# Swapping side chains in an antibody against a DUF4258 protein

Target, a DUF4258 domain-containing protein from a Candidatus Woesearchaeota archaeon: MIEISVHARVAMSEDGISEEEINMCLERGELEIKQLVQEEMRYGKQLEFKDKTIMVIYTYRKEGTRVITAYLIRRKKWQQNK

Starting antibody Fv: VH: QVQLQESGPGLVKPSETLSLTCTVSGGSISNGYMLWGWIRQPPGKGLEWIGSIYSDGSANYNPSLKSRVTISVDTSKNQFSLKMNSMTAADTAVYYCAREEVPRVDVDSNRYSVIPTYWGQGTLVTVSS VL: QSALTQPPSVSGAPGQRVAISCTGSSANIGAGNGVHWYQQLPRTAPKLLIYGKNFRRSGVPDRFSGSQSGTSASLVITGLQPEDEADYFCQSEDSRLDAVVFGTGTKVTVL

The heavy chain meets target Asp15, Glu48, Asp51, Lys52 and residues from Thr69 to Asn81. The light chain follows the target's Leu31–Gln35 strand and reaches its loop around Trp78. Antibody positions are marked heavy or light, unmarked residues are the target's, and each chain is numbered sequentially. Every structure and outcome here is a computed prediction, not a laboratory finding.

Each mutant is built on and compared with the incumbent, the best design so far.

## Mutant 1

Q: What do heavy Y54W and light D98M do?

A: Predicted binding is far weaker. Heavy Tyr54 and light Asp98 normally hydrogen-bond to the backbone of the Lys76–Gln80 loop. Losing those bonds may be responsible, but the mutant cannot be placed reliably.

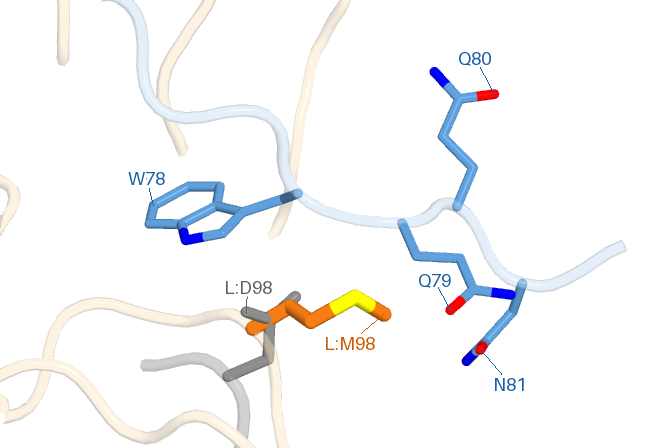
Light D98M appears with target Trp78, Gln79 and Gln80, the old side chain gray, the new orange and the target blue. In every panel, a dashed line is a polar contact in that particular model; some don't hold up in repeat predictions, and the text doesn't count them.

## Mutant 2

Q: How do heavy R104I and light Y51W fare?

A: Predicted binding is reduced. Isoleucine cannot keep heavy Arg104's salt bridge to Asp15, and tryptophan enlarges a framework residue resting on Ile33. The modelled arrangement is too uncertain to show which matters.

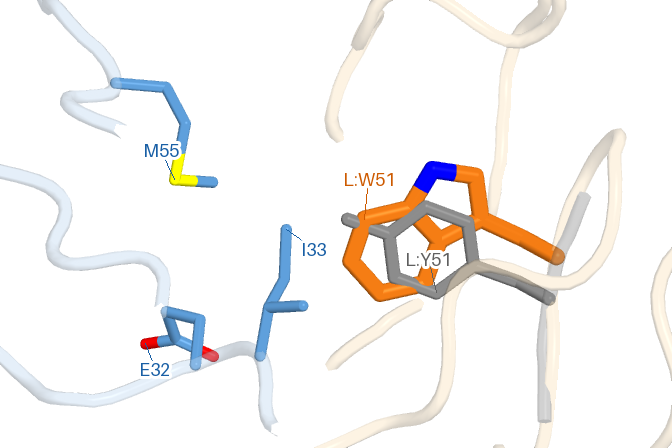
Light Y51W is shown with target Glu32, Ile33 and Met55.

## Mutant 3

Q: What about heavy E101Q with light S58N?

A: Predicted binding is stronger, making this the incumbent. In CDR-H3, heavy Gln101 hydrogen-bonds to Gln46, which glutamate only grazes, while light Asn58 keeps serine's contacts. The heavy-chain amide is the likelier contributor, though neither swap is isolated.

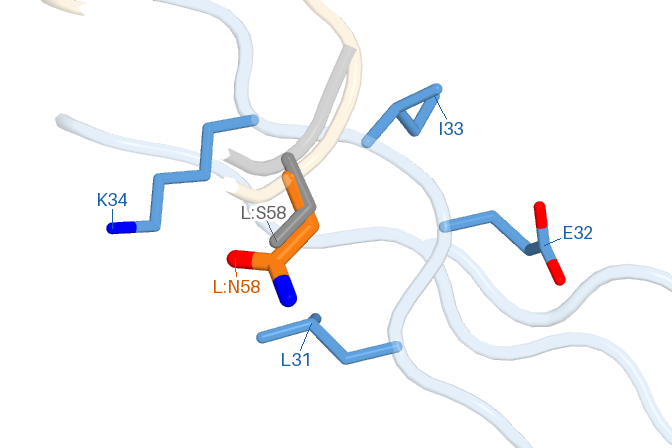
Light S58N is shown with target Leu31 through Lys34.

## Mutant 4

Q: What follows from heavy Y33F and light F55V?

A: The predicted effect is negative. Heavy Phe33 keeps tyrosine's packing, but light Val55 reaches only Ile33, whereas phenylalanine also covers Gln35. The smaller side chain may leave too much of the strand bare.

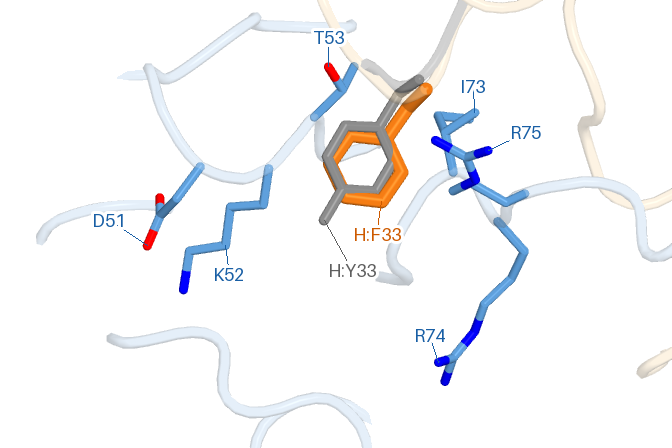
Heavy Y33F appears with target Asp51, Lys52 and Arg75.

## Mutant 5

Q: Do heavy N60V and V107Y matter?

A: Predicted binding is essentially unchanged, so the incumbent stays. Heavy Val60 adds Gln80 to its Trp78 contact. Heavy Tyr107, replacing a loosely engaged valine, hydrogen-bonds to Gln35 and meets Ile57. These additions bring no evident benefit.

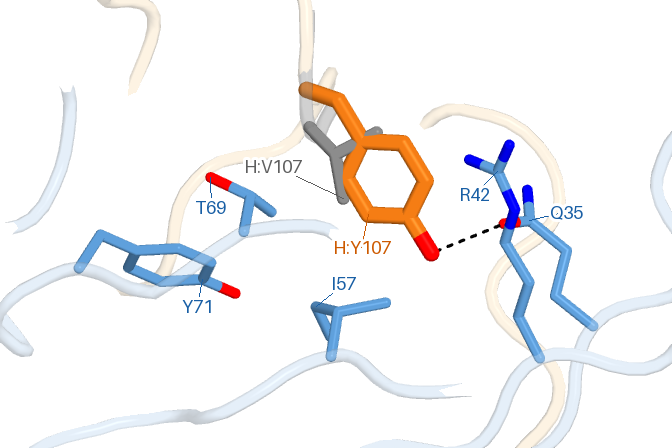
Heavy V107Y is drawn with target Gln35, Ile57 and Thr69.

## Mutant 6

Q: And heavy N60H with light R56Y?

A: Predicted binding is about level, and neither is kept. Heavy His60 adds a hydrogen bond to the Gln80 backbone. Light Tyr56 leans against Lys34 and preserves their backbone pairing, which does not require arginine.

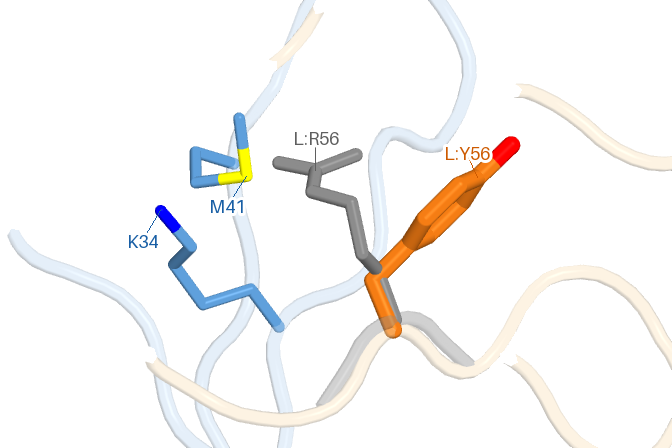
Light R56Y appears with target Lys34 and Met41.

## Mutant 7

Q: What does heavy Y33N do alone?

A: This mutant is predicted to bind more tightly and becomes the incumbent. In CDR-H1, tyrosine presses against Asp51, Lys52 and Arg75, while asparagine only brushes them. The contacts do not explain the gain, though this charged patch may prefer a small polar neighbor.

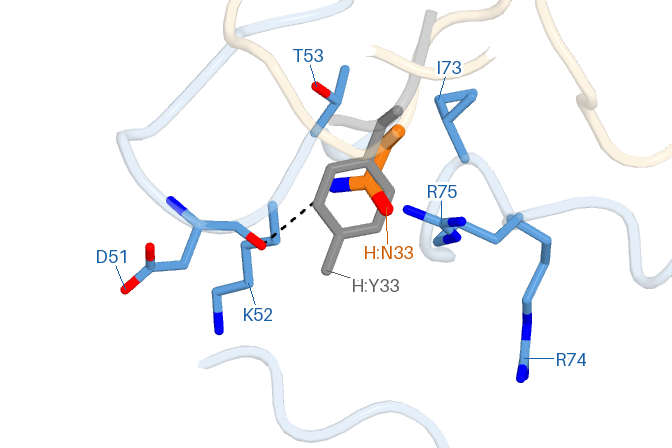
Heavy Y33N is shown with target Asp51, Lys52 and Arg75.

## Mutant 8

Q: What happens with heavy Y54A and Y112S?

A: Predicted binding is sharply reduced, and no dependable structure emerges. In the incumbent, heavy Tyr54 lies against Arg75 and Lys76, and heavy Tyr112 against Arg74, each also making a hydrogen bond. Small replacements probably cannot support these long basic side chains.

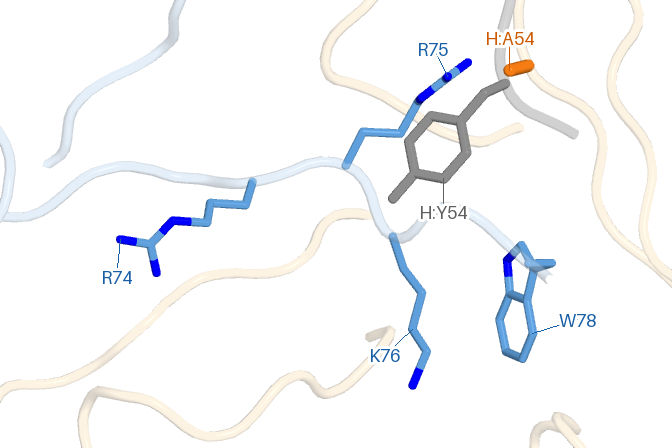
Heavy Y54A appears with target Arg74, Arg75 and Lys76.

## Mutant 9

Q: How does heavy R104I fare alongside light R56D?

A: Predicted binding is much weaker. The antibody shifts: heavy Ile104 sits against Leu72 and Arg74 without the Asp15 salt bridge, and light Asp56 leaves Lys34 for His7 and Thr69. Removing two positive charges and adding a negative one may unsettle the original placement.

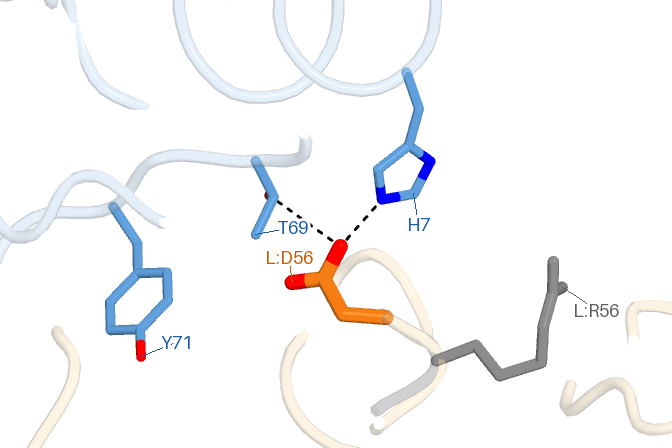
Light R56D is drawn with target His7, Thr69 and Tyr71, the old binder overlaid on the new pose.

## Mutant 10

Q: What does heavy P103L change?

A: Predicted binding stays similar, so proline remains. Proline skims Ile73, and leucine also skims Gln46, Met55 and Tyr71 without packing firmly. Neighbors gain contacts with Tyr71, perhaps offset by losses such as heavy Arg99's salt bridge to Glu48.

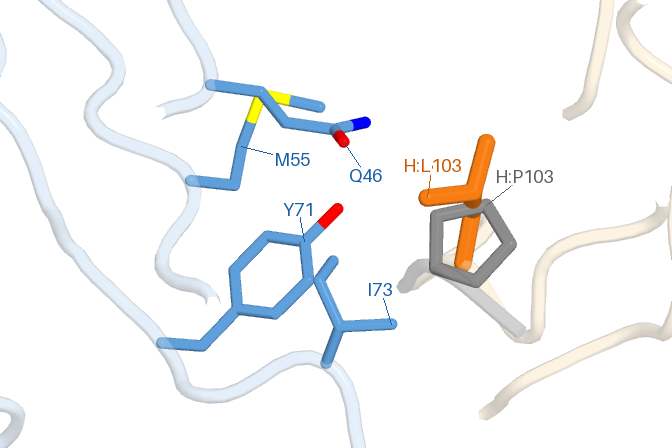
Heavy P103L appears with target Gln46, Met55, Tyr71 and Ile73.

## Mutant 11

Q: What comes of heavy G32R and light S95N?

A: The predicted effect is positive, and both carry forward. Light position 95 gains a hydrogen bond from its backbone to Gln79. Heavy Arg32 keeps glycine's backbone bond to Arg75 but brings like charges together, a possible cost that the pair apparently overcomes.

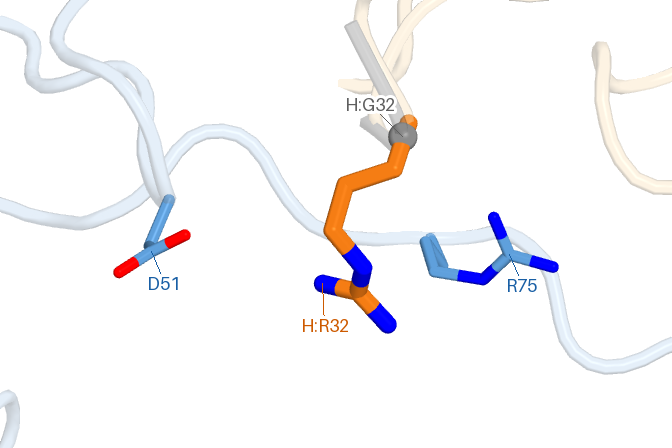
Heavy G32R is shown with target Asp51 and Arg75.

## Mutant 12

Q: What about heavy N33D and Y61F?

A: Predicted binding is improved, giving a new incumbent. Heavy Asp33 turns glancing contacts into hydrogen bonds with Thr53's backbone and side chain, a natural role for a carboxylate. Heavy position 61 has no lasting contact either way, so aspartate seems the likelier cause.

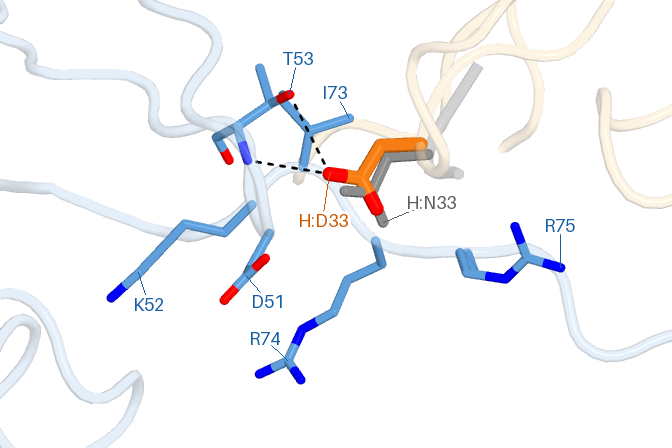
Heavy N33D appears with target Lys52, Thr53 and Arg75.

## Mutant 13

Q: How do heavy Y118H and light R56L perform?

A: Predicted binding is stronger, and both are kept. Light Leu56 retains the backbone bond to Lys34, possibly with less charge repulsion, although neutral tyrosine brings no gain in mutant 6. Heavy position 118 loses its Glu32 hydrogen bond and heavy Arg104 its Asp15 salt bridge, so the contacts leave the improvement unexplained.

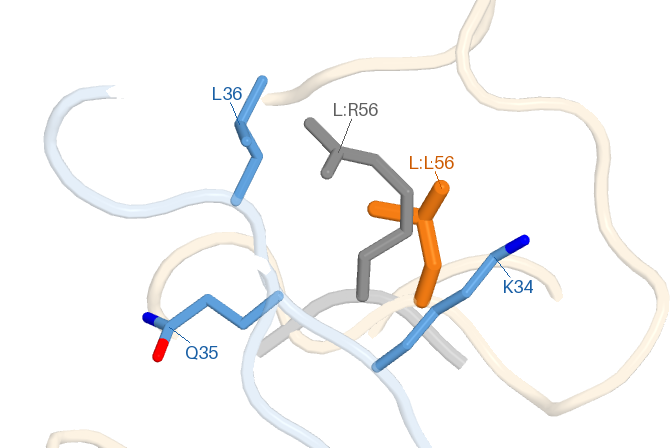
Light R56L is drawn with target Lys34, Gln35 and Leu36.

## Mutant 14

Q: What is the effect of heavy L35M and D56Q?

A: Predicted binding is roughly unchanged, and the incumbent stands. Heavy Met35 reaches Lys76 as well as Trp78, while heavy Gln56 gives up aspartate's salt bridge to Arg75. Extra packing may balance the lost charge pair.

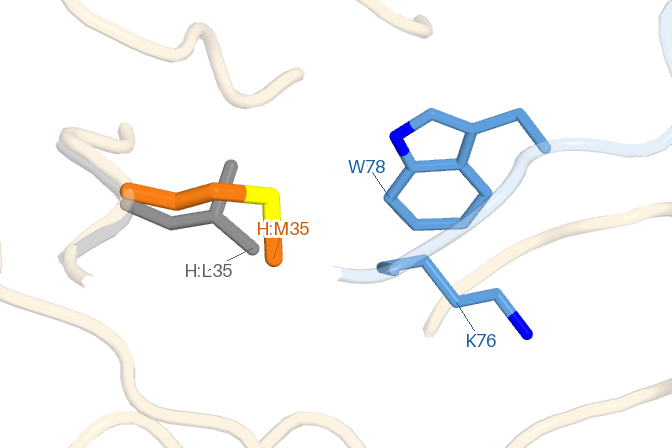
Heavy L35M appears with target Lys76 and Trp78.

## Mutant 15

Q: And heavy R104K with light N58R?

A: The predicted effect is about neutral, so neither is adopted. Heavy Lys104 rests on Tyr71 as arginine does. Light Arg58 trades packing for a hydrogen bond to Leu31's backbone and retains the backbone pairing with Glu32, which may explain this position's tolerance.

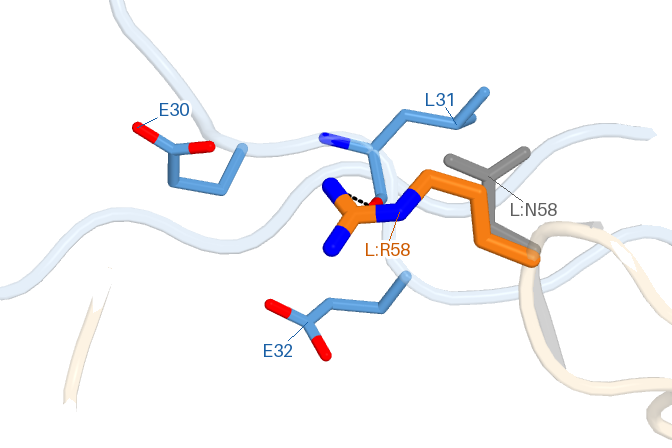
Light N58R is shown with target Glu30, Leu31 and Glu32.

## Mutant 16

Q: What do heavy P103V and R104M do?

A: Predicted binding hardly moves, leaving the incumbent in place. Heavy Val103 is as loosely engaged as proline. Heavy Met104 keeps the Tyr71 packing and adds a backbone hydrogen bond there, suggesting that positive charge is dispensable in this setting.

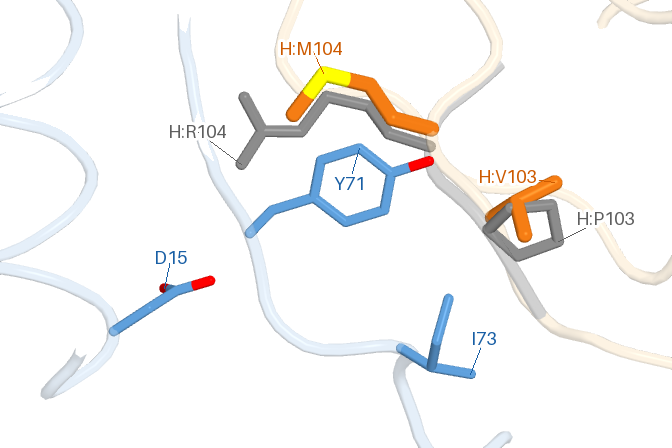
Heavy R104M and P103V appear with target Asp15, Tyr71 and Ile73.

## What the predictions favor

The best design overall is mutant 13: VH: QVQLQESGPGLVKPSETLSLTCTVSGGSISNRDMLWGWIRQPPGKGLEWIGSIYSDGSANFNPSLKSRVTISVDTSKNQFSLKMNSMTAADTAVYYCAREQVPRVDVDSNRYSVIPTHWGQGTLVTVSS VL: QSALTQPPSVSGAPGQRVAISCTGSSANIGAGNGVHWYQQLPRTAPKLLIYGKNFLRNGVPDRFSGSQSGTSASLVITGLQPEDEADYFCQSEDNRLDAVVFGTGTKVTVL

It carries heavy G32R, Y33D, Y61F, E101Q and Y118H, plus light R56L, S58N and S95N. Its interface is confidently modelled, and it is predicted to bind far more tightly than the start.

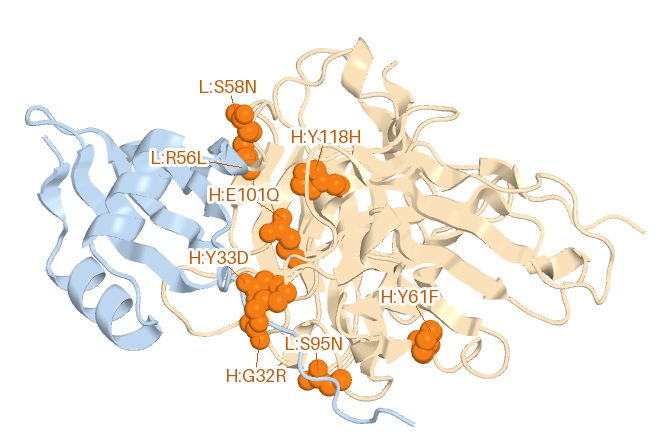
The final complex shows the target in pale blue, the binder in pale orange and side chains changed from the start as orange spheres.

Along the target's Arg74–Gln80 loop, the predictions favor keeping the aromatic heavy Tyr54 and Tyr112 and the acidic light Glu93 and Asp98. They also favor a small polar residue at heavy 33, with aspartate reaching Thr53, and probably an amide at heavy 101 facing Gln46.

On the Leu31–Gln35 strand, they favor backbone pairing through light 56 and 58, where several side chains fit, and rings at light 51 and 55. Heavy 104 accepts long, flexible side chains against Tyr71.

Changes to avoid include replacing heavy Tyr54, heavy Tyr112 or light Asp98, shrinking light Phe55, enlarging light Tyr51, and placing isoleucine at heavy 104 or aspartate at light 56. Each comes from a paired swap, so its individual cost remains uncertain.